Designing a nanobody against the Ig-like domain of mouse Semaphorin-3A

A tyrosine on a strand of the target, the Ig-like C2-type domain of mouse Semaphorin-3A, offered a binder both a ring to lean on and a hydroxyl to hydrogen-bond with. Around it lay hydrophobic side chains and loops rich in charge. All structures and binding outcomes here were computed from models of the complex, and none was measured.

Target sequence: PSLEERIIYGVENSSTFLECSPKSQRALVYWQFQRRNEDRKEEIRMGDHIIRTEQGLLLRSLQKKDSGNYLCHAVEHGFMQTLLKVT

Starting nanobody: QVQLQESGGGLVQAGGSLRLSCAASRSLSSGWYMNWYRQPPGMQRELVATITSYDDTIYADSVKGRFTISRDRARNTVYLQMNSLKPEDTGVYYCNALRLSEYSNGFIQYWGQGTQVTVSS

Co-folded model of the target and the binder:
């Protein structure tokens, strides 16, 4: 299986890092967020709070609303592989 | 169904500039990523730049600082401004639209037919 699942417990007002790095240089990593108890997944807006890096996603100044599932998808040549799910 | 049409390619000398356009047949609003790929001669297609539905931009290391992706939402058009062009930038440039499913683990994408960019030394 290609999916890695992790549970990461955050401390309010601290930072955490969600590591996700595809092996292929030609793959692009796309992030979605899913609130708890919801089926809908949504695109993550980057900014001062959530920062995209080459090795993953930095979540700064964690708040209770940041709780949920973070999904990292690698897409290449019509193929998508979800590499990470963080609860 | 979305049709994507690239334009703006051509022959240019090293150090020069080109602006590529990708016109979409209809509005691509929330949830769509617009991408530029290129395929150098004899090589595999590679990602060049991405613009998200929130206008965040992502660039391949080889083009950072030289290329700029942007969009005009009113014209349903995405642009790639390519400055300080080098011979290694030569290739066919493809526009790509990608939407991840909100309710499943699938996705939809569309490709343009490509536009040739040739950078002479």
């Amino acid at each position: 299986p290609s999916l890695e699942e992790r549970i990461i417990y955050g401390v309010e007002n601290s930072s955490t890092f969600l590591e996700c790095s595809p092996k292929s240089q030609r793959a692009l990593v796309y992030w979605q967020f899913q609130r708890r108890n919801e089926d809908r997944k949504e695109e993550i807006r980057m900014g001062d709070h959530i920062i995209r890096t080459e090795q993953g996603l930095l979540l700064r100044s964690l708040q209770k609303k940041d709780s949920g599932n973070y999904l990292c998808h690698a897409v290449e040549h019509g193929f998508m592989q979800t590499l990470l799910k963080v609860t | 169904q979305v049709q994507l049409q690239e334009s703006g390619g051509g022959l240019v000398q090293a150090g020069g500039s080109l602006r590529l356009s990708c016109a979409a047949s209809r509005s691509l609003s929330s949830g769509w990523y617009m991408n530029w790929y290129r395929q150098p001669p004899g090589m595999q297609r590679e990602l060049v730049a991405t613009i998200t539905s929130y206008d965040d931009t992502i660039y391949a290391d080889s083009v950072k600082g030289r290329f700029t992706i942007s969009r005009d939402r009113a014209r349903n058009t995405v642009y790639l401004q390519m400055n300080s062009l080098k011979p290694e930038d030569t290739g066919v440039y493809y526009c790509n639209a990608l939407r991840l499913s909100e309710y499943s683990n699938g996705f939809i994408q569309y490709w343009g037919q490509g536009t040739q960019v040739t950078v002479s030394s």

Numbering runs sequentially along each chain, without an antibody scheme. At the start, the nanobody's CDR1 met target Tyr30 and Glu43, CDR2 lay along target residues 43 to 46, and CDR3 reached from target Arg40 to Phe79. Every substitution was made in the nanobody, on the running best.

The first candidate was D56E/L98I. Asp56 in CDR2 touched target Met46 and hydrogen-bonded to its backbone, while Leu98 in CDR3 rested on target Tyr30. With both substitutions the complex was predicted to be tighter, and it became the running best. Glu56 formed a salt bridge with target Arg52, and Ile98 added contact with target Val75. Either the longer acid or the reshaped hydrophobic side chain could have helped.

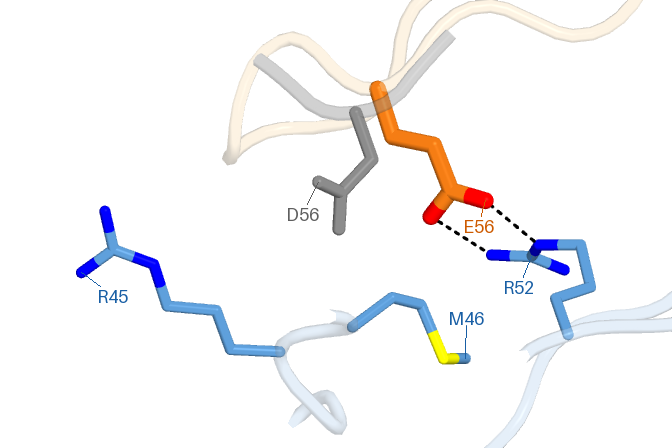
D56E beside target Arg45, Met46 and Arg52, with the old side chain gray, the new one orange and target residues blue. In every panel, a dashed line is a polar contact in that particular model; a bond that most other predictions lack is treated as absent in the text.

G31R/G106L replaced glycines in CDR1 and CDR3 that only grazed target Glu43 and Met80, respectively. Relative to the running best, predicted binding was essentially unchanged, and the pair was dropped. Arg31 sat near the like charge of target Arg40, and Leu106 found no lasting partner, so the added bulk apparently bought little.

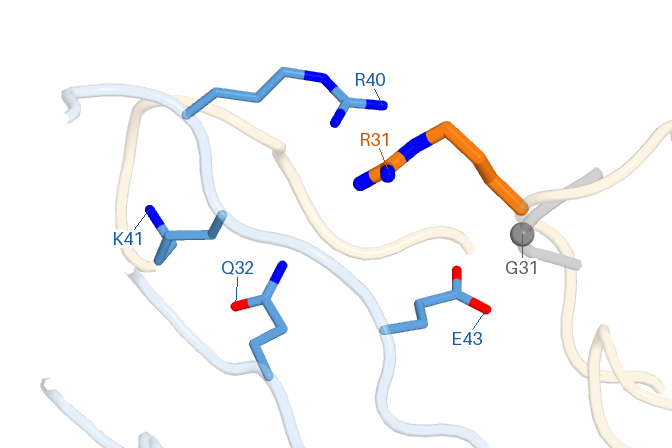
G31R with target Gln32, Arg40, Lys41 and Glu43.

Next came Y33R/S53L. Tyr33 in CDR1 lay against target Tyr30 and Glu43, and both it and Ser53 in CDR2 hydrogen-bonded to that glutamate. The candidate came out worse in the model. Arg33 made a salt bridge with Glu43 but also approached target Arg52, while Leu53 could only rest against the acid. Repulsion and the loss of a polar partner may have outweighed the new bridge.

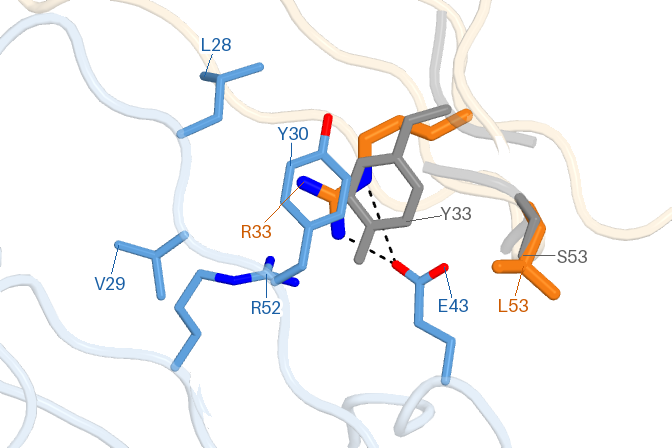
Y33R/S53L with target Leu28, Tyr30, Glu43 and Arg52.

E56D/I58Q altered the CDR2 residues touching target Arg52, where Glu56 held its salt bridge. When these were introduced, the predicted complex was weaker. Asp56 kept the bridge but no longer lay against the arginine, and Gln58 still touched it. Nanobody Thr50 also lost target Leu28. A shorter acid beside a more polar neighbour probably fitted this patch less snugly.

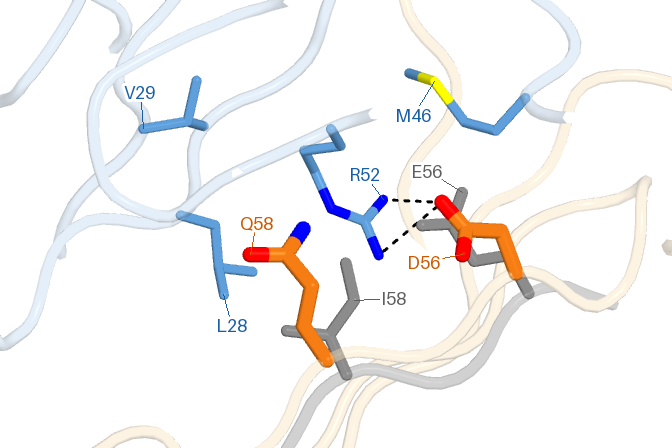
E56D/I58Q with target Leu28, Met46 and Arg52.

Y103H/G106F changed CDR3, where Tyr103 rested on target Asp39 and Arg40 and Gly106 skimmed target Met80. Computed binding stayed about level, so the running best stood. His103 hydrogen-bonded to Asp39 and kept contact with Arg40, suggesting that either ring could serve. Phe106, like leucine before it, had no stable hold on the target.

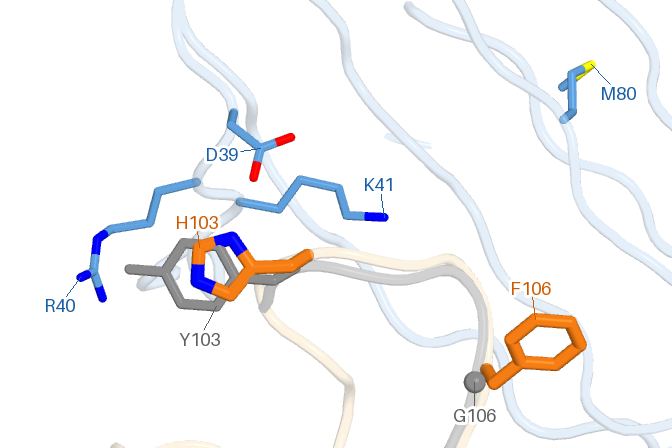
Y103H/G106F with target Asp39, Arg40, Lys41 and Met80.

E56R/L100M reversed the charge facing target Arg52 and replaced a CDR3 leucine that touched target Tyr30, Gln32, His73 and Met80. The model rated it equivalent, and it was not kept. The nanobody shifted its pose, with Arg56 hydrogen-bonding to the backbone of target Met46 and Met100 retaining Tyr30 and His73. The Arg52 salt bridge thus seemed dispensable when the interface could rearrange.

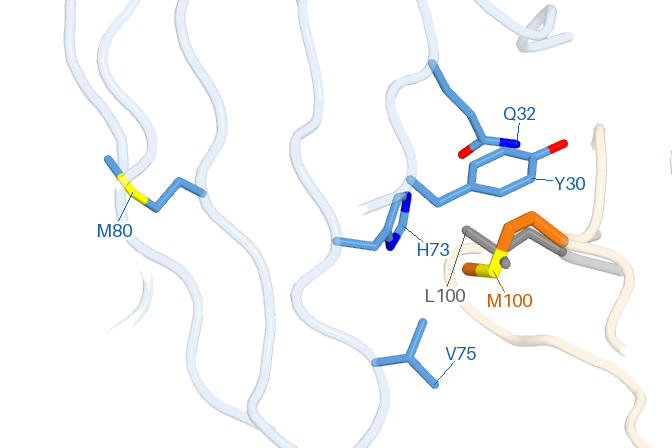
L100M with target Tyr30, Gln32, His73 and Met80.

Y33R/Y54V removed the ring touching target Tyr30 and Glu43, along with a CDR2 ring lying across target Glu43, Ile44 and Arg45. The complex was predicted to be far weaker. No reliable pose emerged, so contacts could not explain the result, although a small valine would be expected to cover much less of that loop.

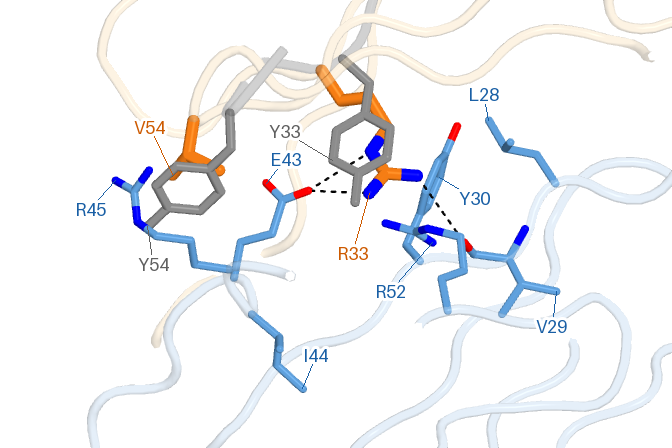
Y33R/Y54V with target Tyr30, Glu43, Ile44, Arg45 and Arg52.

Y33N/S104R again replaced the tyrosine beside target Tyr30 and Glu43, together with a CDR3 serine whose backbone bonded to target Lys41. Predicted binding improved, making this the running best. Asn33 preserved the Tyr30 contact and the Glu43 hydrogen bond, and Arg104 kept the backbone bond. Nanobody Tyr54 gained a hydrogen bond to the backbone of Glu43. The compact amide may have let neighbouring loops settle, though its effect was not separated from the arginine's.

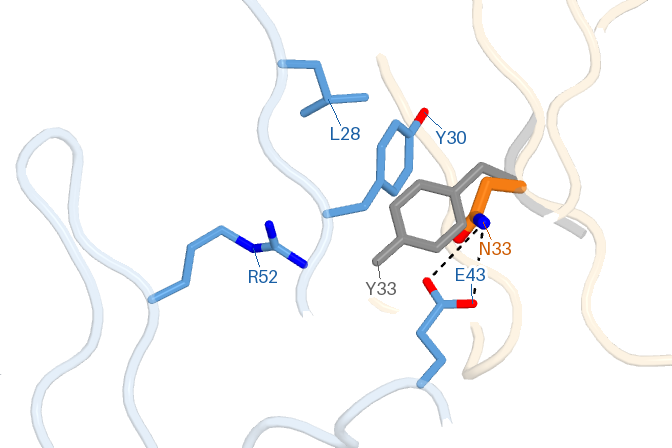
Y33N with target Leu28, Tyr30, Glu43 and Arg52.

N35W changed a single CDR1 residue, an asparagine that hydrogen-bonded to target Tyr30. The prediction was far worse than for the running best. Trp35 still made that bond and also pressed against Tyr30 and target Leu28, while nanobody Glu102 lost a backbone bond to target Lys41. The large ring probably crowded the centre of the interface, a reminder that extra contact need not mean better fit.

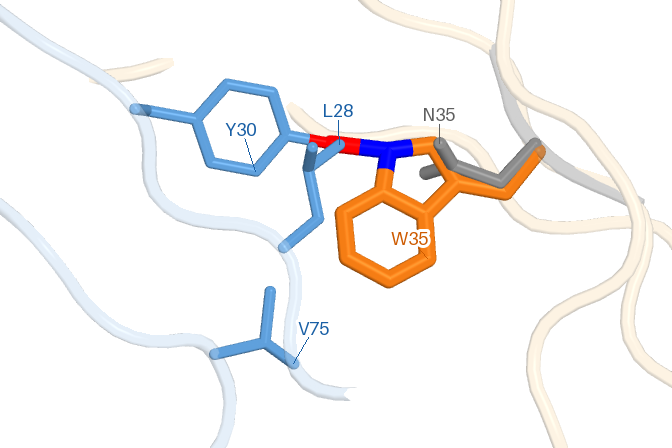
N35W with target Leu28, Tyr30 and Val75.

T50D/Y54W lay in CDR2. Thr50 touched target Leu28, and Tyr54 covered target residues 43 to 45 while bonding to the backbone of Glu43. Together they gave a tighter modelled complex and were carried forward. Asp50 kept Leu28 and added packing and a hydrogen bond with target Tyr30. Trp54 retained the backbone bond and leaned on target Arg45. A carboxylate suits a tyrosine hydroxyl and an indole suits arginine, so either might have been responsible.

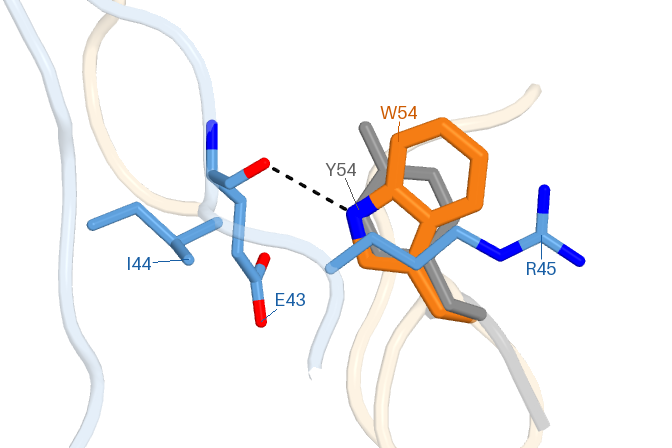
Y54W with target Glu43, Ile44 and Arg45.

E102Q neutralized a CDR3 glutamate that formed a salt bridge with target Arg40 and paired backbones with target Lys41. Predicted binding held about steady, and glutamate was retained. Gln102 lost the bridge but lay against Arg40 and preserved the backbone pairing, which suggested that charge contributed little here.

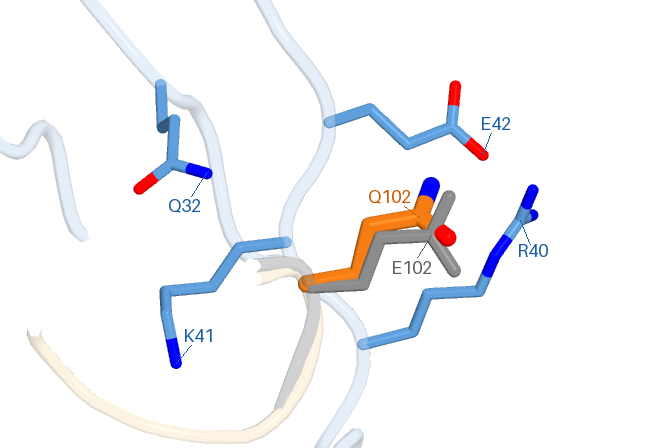
E102Q with target Gln32, Arg40, Lys41 and Glu42.

F107R replaced the CDR3 phenylalanine resting on target Val75. In the model it fared far worse. Arg107 touched target His73 and hydrogen-bonded to the backbone of target Ala74, Val75, His77 and Gly78, while nanobody Trp54 and Glu56 lost their backbone bonds across the interface. The new bonds apparently could not repay the loss of a ring on valine and the loosening of CDR2.

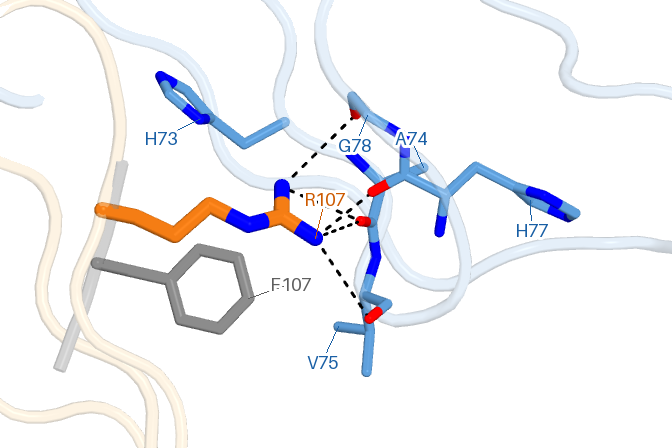
F107R with target His73, Ala74, Val75, His77 and Gly78.

In N33T/Y59R, the outgoing asparagine touched target Tyr30 and bonded to target Glu43, whereas Tyr59 in CDR2 had no consistent partner. With these substitutions, the predicted complex was much weaker. Thr33 kept Tyr30 but lost the Glu43 bond, and Arg59 only brushed target Glu54. Nanobody Asp50 left Tyr30 for a salt bridge with target Arg52. Threonine may have been too short to sustain the polar network, although Arg59 could share the blame.

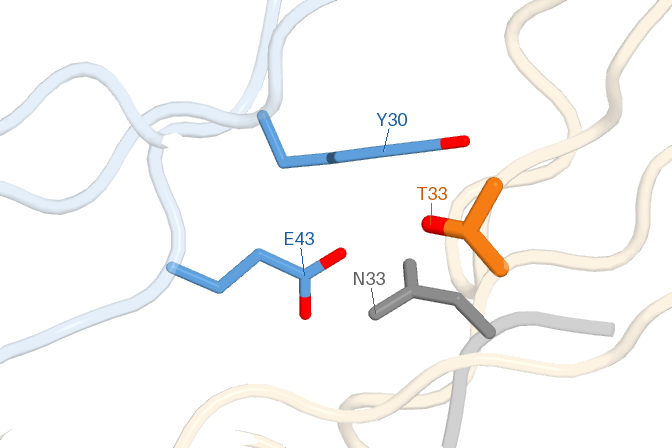
N33T with target Tyr30 and Glu43.

I58F/F107W enlarged Ile58, which touched target Arg52, and Phe107, which touched target Val75. Computed binding deteriorated sharply. Both new rings kept those partners, but Arg52 formed its salt bridge with nanobody Asp50 instead of Glu56, and nanobody Leu100 lost contact with target Glu43. Excess bulk at either position was plausible, though these modest changes hardly explained so large a drop.

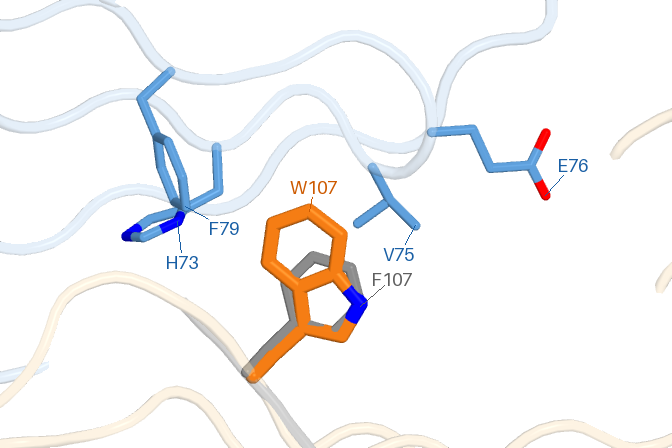
F107W with target His73, Val75, Glu76 and Phe79.

E56Q/I98R removed the acid engaging target Met46 and Arg52 and put a charge in place of the isoleucine on target Tyr30 and Val75. The predicted outcome was far worse. Gln56 merely touched Met46, Arg98 kept the isoleucine's neighbours, and nanobody Asn33 and Trp54 lost their bonds to target Glu43. Since an earlier candidate had tolerated losing the acid, a charge in hydrophobic surroundings at 98 was the likelier cause.

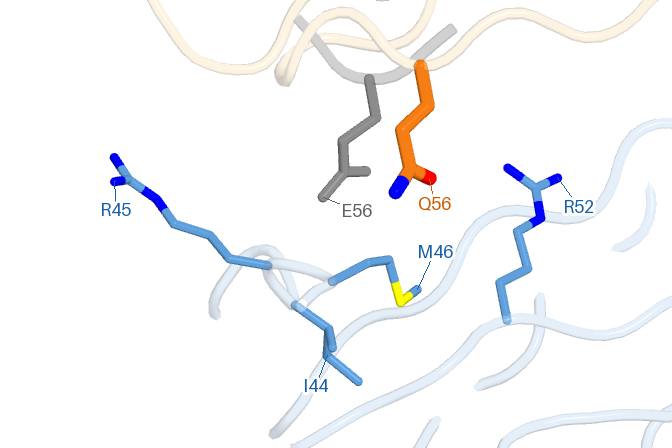
E56Q with target Ile44, Arg45, Met46 and Arg52.

L100T/Q109H changed CDR3 at Leu100, nestled among target Tyr30, Gln32, Glu43 and His73, and at Gln109, which just reached target Val75. The complex was predicted to be far weaker, and no trustworthy pose was available to show why. Methionine had been tolerated at 100 in another pair, so threonine was perhaps too short and polar to fill the space.

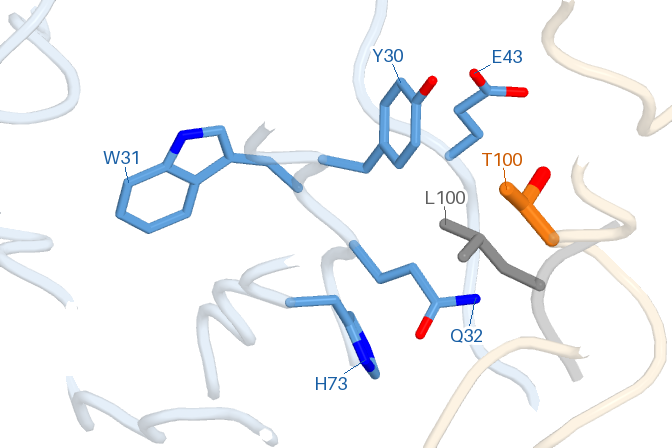
L100T with target Tyr30, Gln32, Glu43 and His73.

F107Y added a hydroxyl to the ring resting on target Val75. Predicted binding improved, and the substitution was kept. Tyr107 stayed on Val75 and hydrogen-bonded to the backbone of target Glu76. Unlike arginine, it gained a polar contact while preserving the ring's size and packing, which probably explained the benefit.

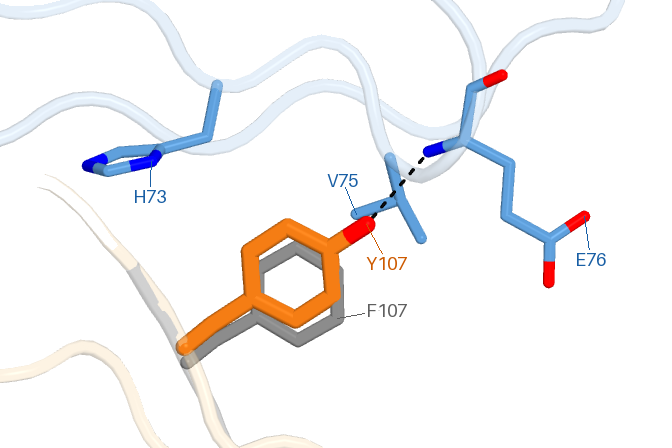
F107Y with target His73, Val75 and Glu76.

That candidate was the best overall, carrying Y33N/T50D/Y54W/D56E/L98I/S104R/F107Y. It was predicted to bind far better than the starting nanobody, with a confidently modelled interface.

Final nanobody: QVQLQESGGGLVQAGGSLRLSCAASRSLSSGWNMNWYRQPPGMQRELVADITSWDETIYADSVKGRFTISRDRARNTVYLQMNSLKPEDTGVYYCNAIRLSEYRNGYIQYWGQGTQVTVSS

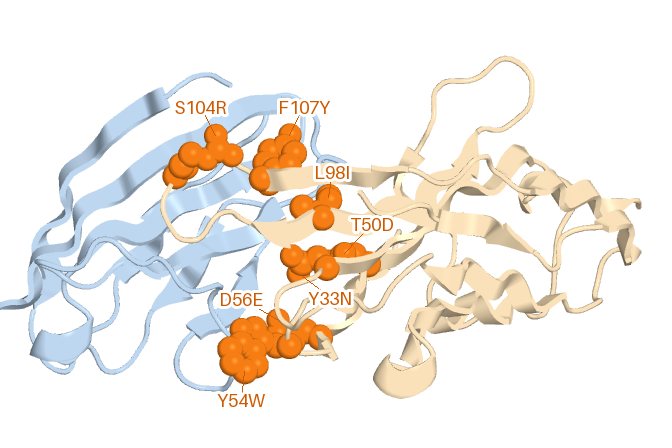
The whole final complex, with the target pale blue, the nanobody pale orange and side chains that differ from the start as orange spheres.

The predictions favored surrounding target Tyr30 with compact polar side chains at nanobody positions 33, 35 and 50 and aliphatic ones at 98 and 100. Asn33 and Ser53 supplied hydrogen bonds to target Glu43, a large aromatic at 54 covered target Arg45, and Glu56 with Ile58 suited target Arg52. Most of these preferences came from paired substitutions and remained tentative. The clearest gain was tyrosine at 107, with its ring on target Val75 and its hydroxyl available to the adjacent backbone.

Charge at nanobody position 102 and bulk at 106 appeared to matter little. The predictions argued most directly against tryptophan at 35 and arginine at 107, and less certainly against arginine at 33 or 98, small residues at 54 or 100, and enlarging 58 and 107 together. Overall, they favored side chains that added a hydrogen bond while preserving the existing packing.